Side-chain replacements in an antibody Fv designed against YneJ

The target was the transcriptional regulator YneJ from Enterobacteriaceae, possibly a single domain of it: MDLTQLEMFNAVAEAGSITQAAAIVHRVPSNLTTRLRQLETELGVDLFIRENQRLRLSPAGHNFLRYSQQFSR

The starting Fv was: VH: QLQLQESGPGLVKPSETLTLTCTVSGGSSSYIFVKHVWIRQPPGKGLEWIGHIIPGIGTNYNPSLKSRVTVSVDTSKNQFSLKLNSVAATDTALYYCARHDLWSEYYDQEIWGQGTLVTVSS VL: QSALTQPASVSGSPGQSITISCTGTSSDLGDYNPVSWYQQHPGKAPELMIYKDSNRPSGVSDRFSGSKSGNTASLTISGLQAEDEADYYCSSDTDDYPEVFGGGTKLTVL

In silico complex, binder last:
Amino acid sequence: MDLTQLEMFNAVAEAGSITQAAAIVHRVPSNLTTRLRQLETELGVDLFIRENQRLRLSPAGHNFLRYSQQFSR
Amino acid sequence: QLQLQESGPGLVKPSETLTLTCTVSGGSSSYIFVKHVWIRQPPGKGLEWIGHIIPGIGTNYNPSLKSRVTVSVDTSKNQFSLKLNSVAATDTALYYCARHDLWSEYYDQEIWGQGTLVTVSS
Amino acid sequence: QSALTQPASVSGSPGQSITISCTGTSSDLGDYNPVSWYQQHPGKAPELMIYKDSNRPSGVSDRFSGSKSGNTASLTISGLQAEDEADYYCSSDTDDYPEVFGGGTKLTVL
């Protein structure tokens, strides 16, 4: 886990969309999907849930966001 | 140097609850993004993941054990614990605790305890 | 039965190279499922030899190398030595849950 993954996570959490977050961090959407799936697998928890075709934070995702924002600054 | 030591009963009766504690001693790394893991190994058999906790973030458990298992952490005591309810003879195993810092700088520092044998016998 | 398949045993002579395989499904051992390898000597705890498919921890000999192709991970030990005789386990953080272990492989050095 590294700062790049935290920045990608923060962008998706804010935007609620992989495509929008990818534009914000200047990456292709498939790269974000890959890196965030790797992050969730590494943690062994889901950080996002899909609801009505939108990404929302899981309970673990909300907790992770607090730490991720502190480390990314 | 970080070191892990399992502690708890060596003998537990069927249907009772097994409680094990892992004490972390020595230096420290980040407590953020650290997996606290329990693994077991039945005598003469392979390794089986039981579950883990990342403090403040979440837990995950082996689906075969999920209904009976709880992992917890007490950071003030540098300890984490395994609780396994309703034990049976098939829960007889060597129980390991492990600690894995997921931050890239420390990722290669996965530390295991020596293991503690738990026998379930009537 | 383990979700990850390893050979029960492999053998080699000192100085040779050997490879231990670990095979799973695409959901158990695919592109997003990092594989680790562990060495376990009798009466000892497992030690991490390879993480994230191909990385060696500090202090692990470069005689140990890991790779992954398709749904098969491989541990290769070059320049085989008597002290390499041990049990070897692969593990994967699968799509369903993390740290699924293979059944283990006994390496014998002849």
């Amino acid at each position: 886990m590294d700062l790049t993954q935290l920045e990608m996570f923060n962008a998706v959490a804010e935007a609620g969309s992989i495509t929008q977050a990818a534009a914000i961090v200047h990456r292709v959407p498939s790269n974000l999907t890959t890196r965030l799936r790797q992050l969730e697998t590494e943690l062994g928890v889901d950080l996002f849930i899909r609801e009505n075709q939108r990404l929302r934070l899981s309970p673990a995702g909300h907790n992770f966001l607090r730490y991720s924002q502190q480390f990314s600054r | 140097q970080l070191q892990l030591q399992e502690s708890g009963p060596g003998l537990v009766k069927p249907s009772e609850t097994l409680t094990l504690t892992c004490t972390v001693s020595g230096g420290s790394s980040s407590y953020i993004f650290v997996k606290h893991v329990w693994i077991r190994q039945p005598p003469g058999k392979g390794l089986e993941w039981i579950g883990h906790i990342i403090p403040g973030i979440g837990t995950n458990y082996n689906p075969s054990l999920k209904s009976r298992v709880t992992v917890s952490v007490d950071t003030s005591k540098n300890q984490f614990s395994l609780k396994l309810n309703s034990v049976a003879a098939t829960d007889t195993a060597l129980y390991y605790c492990a600690r894995h810092d997921l931050w890239s700088e420390y990722y290669d520092q996965e530390i295991w305890g020596q293991g503690t044998l738990v026998t379930v016998s009537s | 039965q383990s979700a990850l398949t390893q050979p029960a045993s492999v053998s080699g002579s000192p100085g040779q190279s050997i490879t231990i395989s670990c095979t799973g499904t695409s959901s158990d051992l695919g592109d997003y499922n990092p594989v680790s390898w562990y060495q376990q000597h009798p009466g000892k705890a497992p030690e991490l030899m390879i993480y994230k498919d191909s990385n060696r921890p500090s202090g692990v000999s470069d005689r140990f190398s890991g790779s992954k192709s398709g749904n098969t991970a491989s541990l290769t030990i070059s320049g085989l030595q008597a002290e390499d005789e041990a049990d070897y386990y692969c593990s994967s953080d699968t799509d369903d849950y993390p740290e699924v272990f293979g059944g283990g492989t006994k390496l014998t050095v002849l």

Binder residues are marked HC (heavy chain) or LC (light chain), and numbering is sequential along each chain. The heavy chain began over a largely hydrophobic patch formed by target Met1, Leu3, Leu6, Leu43, Phe64, Tyr67 and Phe71. The light chain faced a polar helical surface with target Thr34, Arg37, Thr41 and Glu42, and both chains reached the loop at target Gly44. All structures were computed, and every verdict on binding came from scoring their interfaces, not from measurement.

The first mutant combined HC Ile32→Thr and HC Phe33→Gly. Both original residues lay against target Tyr67 and Phe71, and the phenylalanine also reached target Met1 and Phe64. The mutant was predicted to bind far worse than the start and could not be placed reliably. Stripping so much nonpolar surface from the hydrophobic patch was the likely cause.

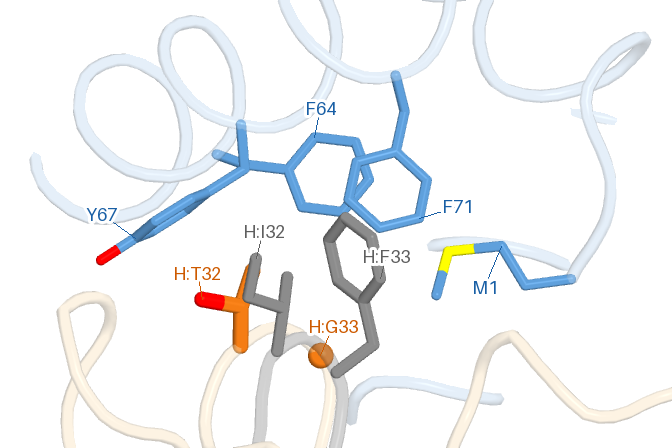
HC Ile32→Thr and Phe33→Gly overlaid on the parent's pose, with old side chains gray, new ones orange, and target Met1, Phe64, Tyr67 and Phe71 blue. Throughout, dashed lines are the polar contacts of just the one model drawn; only those that persist from model to model count as bonds in the text.

LC Tyr32→Met came with LC Pro34→Arg. The tyrosine had rested on target Thr34 and Arg37, while the proline only grazed target Thr41. Predicted affinity decreased sharply, and no dependable pose emerged. Losing the ring, loosening the loop or adding positive charge near target Arg37 could each have contributed.

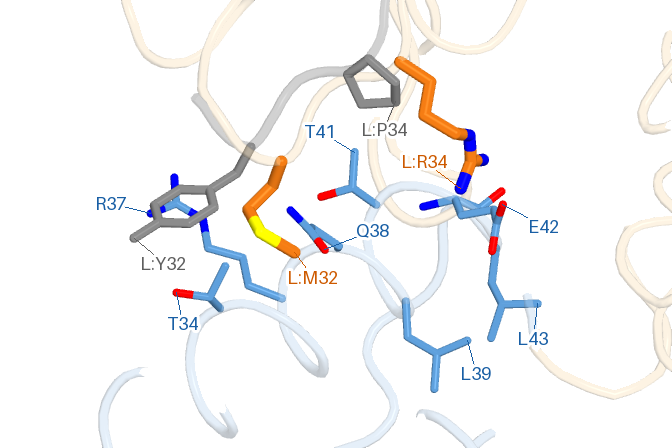
LC Tyr32→Met and Pro34→Arg overlaid on the parent's pose near target Thr34, Arg37 and Thr41.

Next were HC Gly56→Arg and HC Ile57→Val. The glycine had brushed target Asn63, Arg66 and Tyr67, and the isoleucine sat against target Phe64 and Tyr67. This pair ranked far worse, with an uncertain pose. Arginine may have been crowded or repelled by target Arg66, and valine offered less hydrophobic reach.

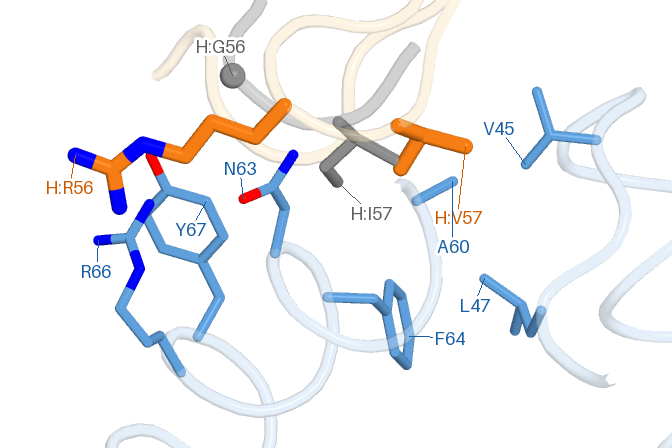
HC Gly56→Arg and Ile57→Val overlaid on the parent's pose near target Asn63, Phe64, Arg66 and Tyr67.

LC Asp95→Trp replaced an acid that formed a salt bridge with target Arg37. By the model, the mutant was less likely to bind. Its placement was unresolved, but a bulky neutral ring was probably a poor substitute for the charge pair.

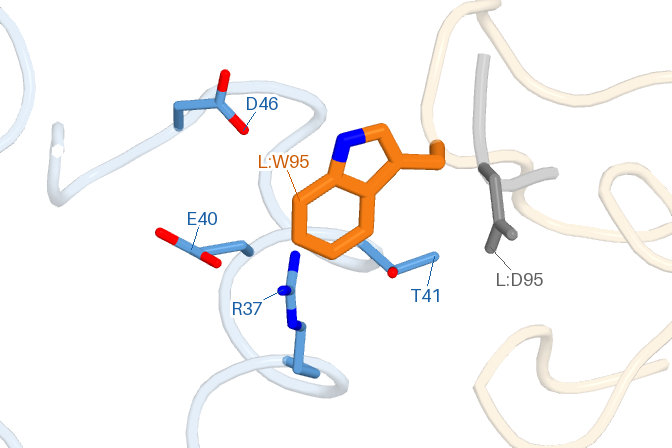
LC Asp95→Trp with target Arg37, Glu40, Thr41 and Asp46.

HC Ile54→Leu was paired with HC Trp103→Phe. The isoleucine had touched target Leu43, and the tryptophan covered target Met1, Asp2, Leu3, Leu6 and Phe71. The mutant was predicted to bind better and became the parent, the design on which further replacements were made. Phenylalanine kept all the tryptophan's partners, while leucine held target Leu43 and added Val45. Either may have refined the hydrophobic fit.

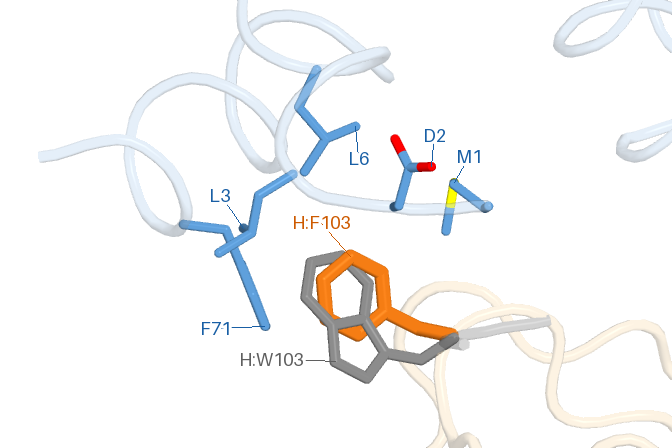
HC Trp103→Phe with target Met1, Asp2, Leu3, Leu6 and Phe71.

HC Gly56→Trp put a large ring where glycine had skimmed target Asn63, Arg66 and Tyr67. It was predicted to be severely damaging. The tryptophan lay on target Tyr67 and its backbone hydrogen-bonded to target Asn63, but HC Ile57 lost target Tyr67 and HC Leu54 lost target Val45. The new contacts apparently came at the expense of the neighbours' packing.

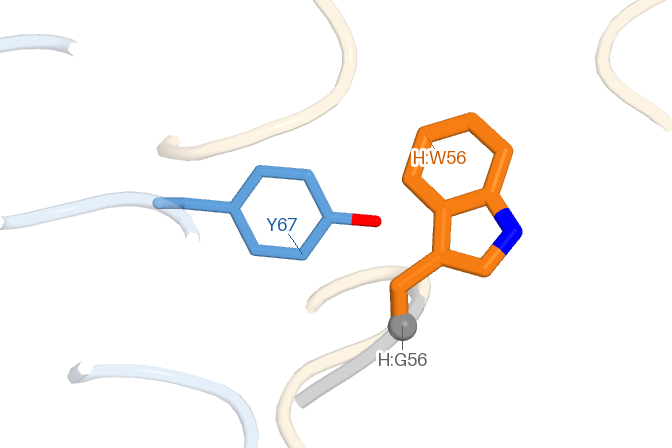
HC Gly56→Trp beside target Tyr67.

Another mutant carried HC Ile57→Pro and HC Asn60→Trp. The isoleucine had contacted target Phe64 and Tyr67 and, through its backbone, hydrogen-bonded to target Asn63. The asparagine bonded to the backbone of target Gly44. The mutant ranked far below the parent and had no trustworthy pose. Proline could have distorted the loop, and tryptophan may have been too large for the asparagine's place.

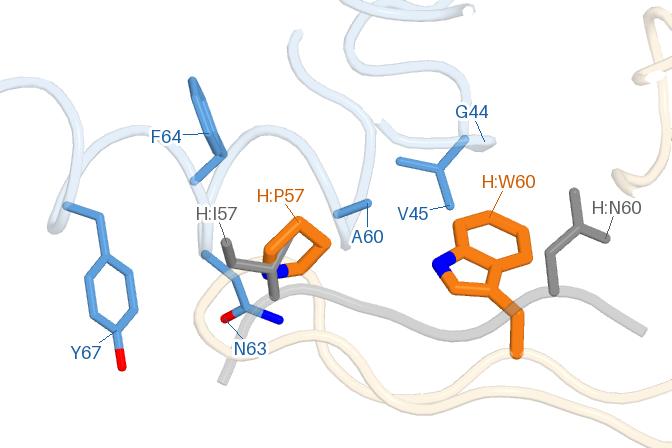
HC Ile57→Pro and Asn60→Trp with target Gly44, Asn63, Phe64 and Tyr67.

HC Gly56→Ala added just a methyl group to the residue bordering target Asn63, Arg66 and Tyr67. Predicted affinity fell steeply, and the model settled on no clear pose. Since small and large side chains both fared badly, the loop probably needed a backbone conformation that favors glycine.

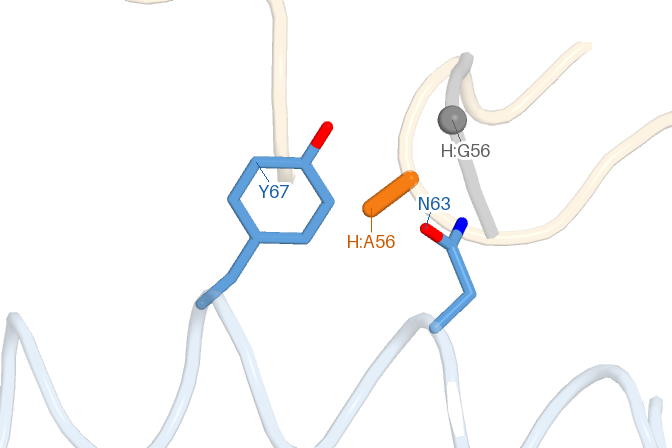
HC Gly56→Ala with target Asn63 and Tyr67.

HC His100→Arg was made alongside LC Pro98→Gly. The histidine had no consistent target contact, and the proline leaned on target Gly44. The pair was predicted to be advantageous and was carried forward. Neither new residue touched the target steadily, so the effect was presumably indirect. The backbones of HC Gly56 and LC Asp31 gained hydrogen bonds to target Asn63 and Gln38, respectively, and HC Ile57 took over target Val45 from HC Leu54. Meanwhile, HC His52 let go of target Leu43 and Gly44.

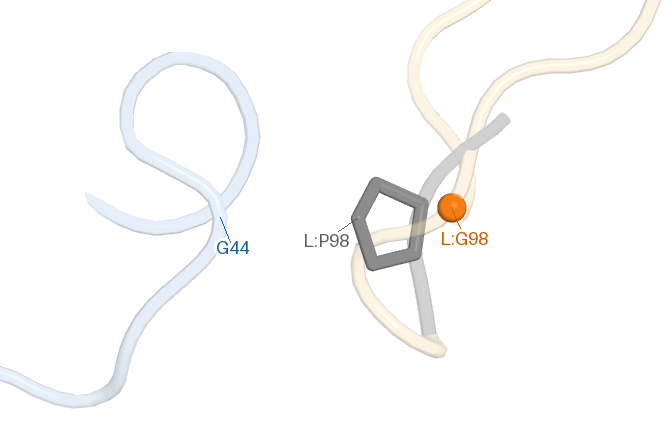
LC Pro98→Gly beside target Gly44.

HC Phe33→Gly and HC Leu54→Val changed the ring lying among target Met1, Phe64, Tyr67 and Phe71 and the leucine against target Leu43. The model made this mutant far less likely to bind and could not position it reliably. Both mutants lacking the ring had now done very poorly, which suggested that it mattered, though neither removed it alone.

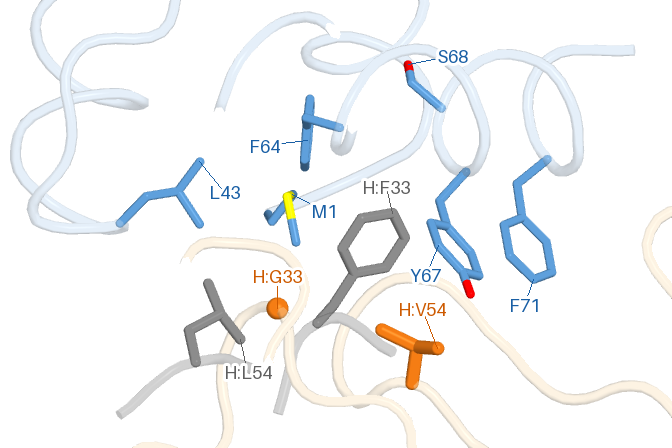
HC Phe33→Gly and Leu54→Val with target Met1, Leu43, Phe64, Tyr67 and Phe71.

HC Ile57→Met altered a residue then nestled against target Val45, Asn63 and Phe64. The mutant was predicted to bind much worse, and its pose was uncertain. Hydrophobicity alone seemed insufficient here, with isoleucine's compact, branched shape likely fitting better than a flexible chain.

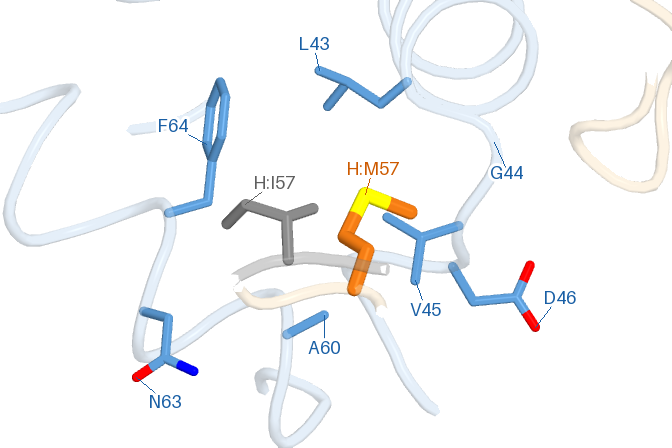
HC Ile57→Met overlaid on the parent's pose near target Val45, Asn63 and Phe64.

HC Gly58→Ala changed a position with no lasting target contact. Predicted affinity increased, making this the new parent. The alanine now touched target Val45 in place of HC Ile57. Its methyl probably filled a small gap beside the valine, so two nearby glycines responded oppositely to the same replacement.

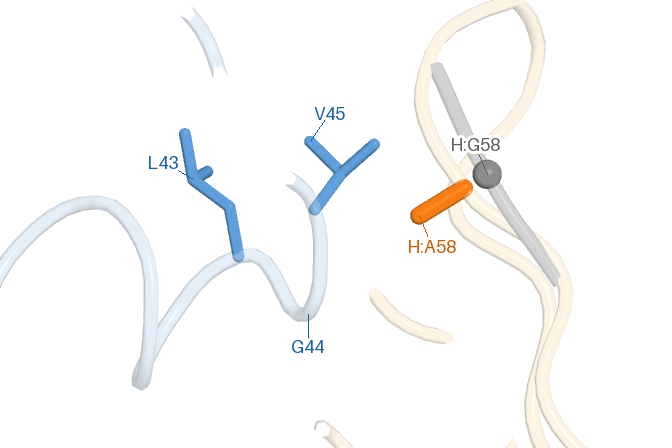
HC Gly58→Ala with target Leu43, Gly44 and Val45.

HC Ile57→Ser replaced the side chain now lying against target Asn63, Phe64 and Tyr67. It ranked far worse. Serine merely grazed target Val45, and the binder shifted. HC Phe33 lost target Met1, while HC Gly56 and HC Leu102 lost their backbone hydrogen bonds to target Asn63 and Met1, respectively. The isoleucine had apparently helped to seat the whole heavy chain.

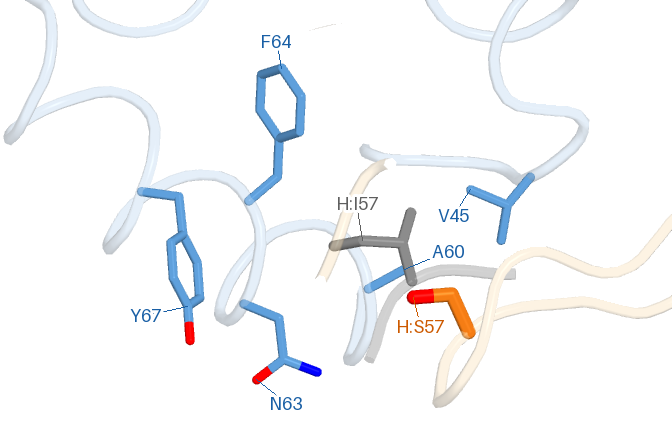
HC Ile57→Ser with target Val45, Asn63, Phe64 and Tyr67.

HC Leu54→Met and HC Asn60→Tyr changed the contact with target Leu43 and the hydrogen-bond partner of the target Gly44 backbone. Together they were predicted to be highly damaging, although both new residues preserved those interactions. Elsewhere, HC Phe33 traded target Met1 and Phe71 for Leu43 and Asn63, HC Ile57 regained target Val45, and HC Gly56 lost its bond to target Asn63. The longer side chains may have nudged the neighbouring residues out of their best positions.

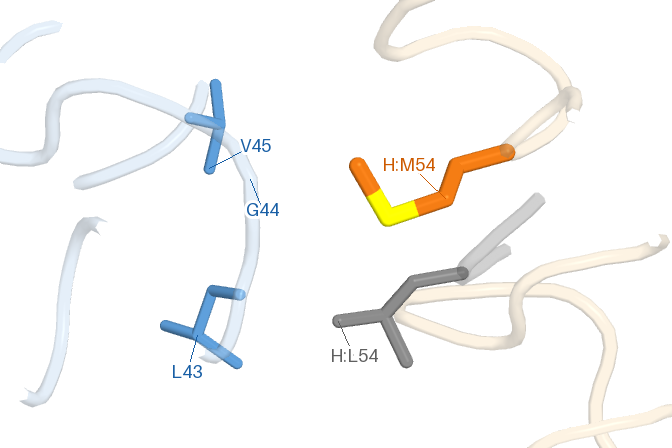
HC Leu54→Met with target Leu43, Gly44 and Val45.

HC Phe103→Ser was combined with LC Tyr32→Asp. The phenylalanine had covered target Met1, Leu3 and Leu6, and the tyrosine target Thr34, Arg37 and Gln38. Predicted affinity decreased. Serine touched only target Phe71, while aspartate met target Arg37 and bonded through its backbone to target Thr41. Gains elsewhere, including a salt bridge from LC Asp95 to target Arg37, seemingly could not repay the loss of two aromatic surfaces.

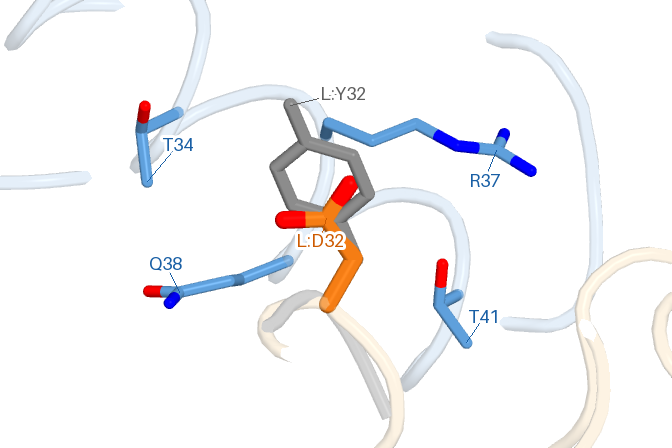
LC Tyr32→Asp with target Thr34, Arg37, Gln38 and Thr41.

HC Phe103→Leu and HC Asp108→Thr replaced the same ring on target Met1, Leu3 and Leu6, plus an acid with no regular target contact. The pair was predicted to be tolerated, ranking about level with the parent, which was retained. Leucine contacted target Met1 and Phe71, and threonine made no stable contact. A sizeable aliphatic residue could apparently stand in for the ring.

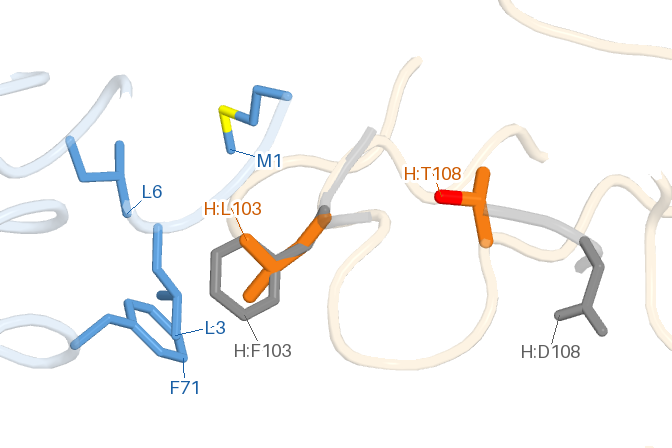
HC Phe103→Leu and Asp108→Thr with target Met1, Leu3, Leu6 and Phe71.

HC Lys35→Phe replaced a lysine that hydrogen-bonded to the backbone of target Glu42 and lay along target Leu43. The mutant was far less likely to bind, by the model. Phenylalanine touched both residues but could not make the bond, and contacts elsewhere with target Leu3, Arg37 and Gln38 were lost. Lysine's amine probably suited an exposed carbonyl near the end of the target helix.

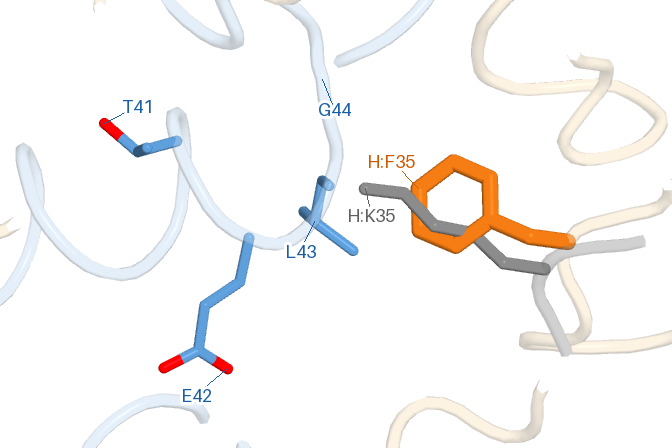
HC Lys35→Phe with target Thr41, Glu42, Leu43 and Gly44.

HC Leu54→His and LC Asp93→Leu changed residues resting on target Leu43 and Thr41, respectively. This mutant ranked worse. Histidine hardly reached target Leu43, while the new leucine touched target Thr41 and Glu42. HC Ala58 gained target Gly44, but other packing on target Tyr67, Glu42 and Gln38 disappeared. A polar ring may have matched target Leu43 poorly, though the two replacements could not be separated.

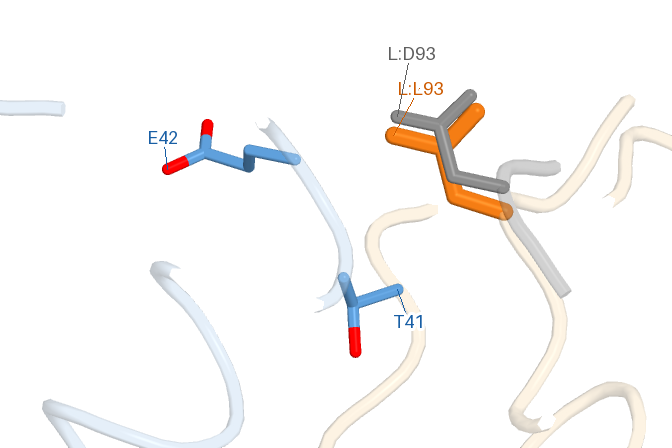
LC Asp93→Leu with target Thr41 and Glu42.

The best design overall carried HC Ile54→Leu, HC Gly58→Ala, HC His100→Arg, HC Trp103→Phe and LC Pro98→Gly. It ranked far better than the start, and its interface was predicted with confidence.

Its sequence was: VH: QLQLQESGPGLVKPSETLTLTCTVSGGSSSYIFVKHVWIRQPPGKGLEWIGHILPGIATNYNPSLKSRVTVSVDTSKNQFSLKLNSVAATDTALYYCARRDLFSEYYDQEIWGQGTLVTVSS VL: QSALTQPASVSGSPGQSITISCTGTSSDLGDYNPVSWYQQHPGKAPELMIYKDSNRPSGVSDRFSGSKSGNTASLTISGLQAEDEADYYCSSDTDDYGEVFGGGTKLTVL

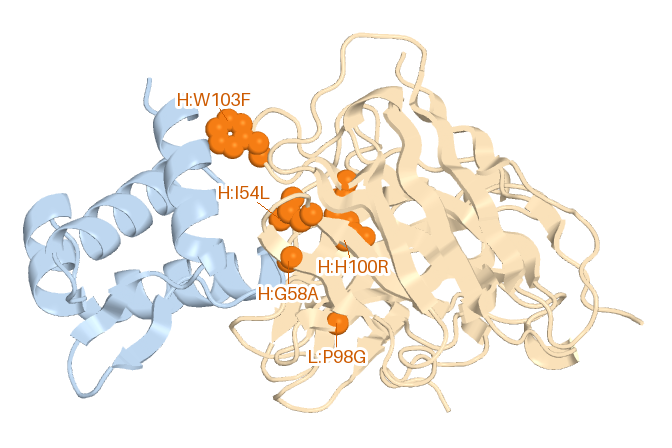
The whole final complex, with the target pale blue, the binder pale orange and side chains that differ from the start as orange spheres.

The predictions favored a binder that covered the target's hydrophobic patch with well-fitted nonpolar side chains. HC Ile32 and Phe33 lay on target Tyr67 and Phe71, HC Leu54 and Leu102 on target Leu43, and HC Ala58 on target Val45. HC position 103 suited a large hydrophobic residue near target Met1, with phenylalanine or leucine both serving. The stretch facing target Asn63, Phe64 and Tyr67 was stricter, favoring glycine at HC 56 and isoleucine at HC 57 over everything else tried.

Around that core, the favored design hydrogen-bonded to the target's backbone, with HC Lys35 reaching target Glu42, HC Asn60 reaching target Gly44, and HC Leu102 and Ser104 reaching target Met1. LC Tyr32, Asp95 and Tyr97 surrounded target Arg37, the aspartate ending with a backbone hydrogen bond in place of its salt bridge. The clearest things to avoid, by the model, were a side chain at HC 56, a reshaped or polar residue at HC 57, and an aromatic ring in place of HC Lys35 or LC Asp95. Paired replacements also argued, less directly, against removing the rings at HC 33 and LC 32 or enlarging HC 60.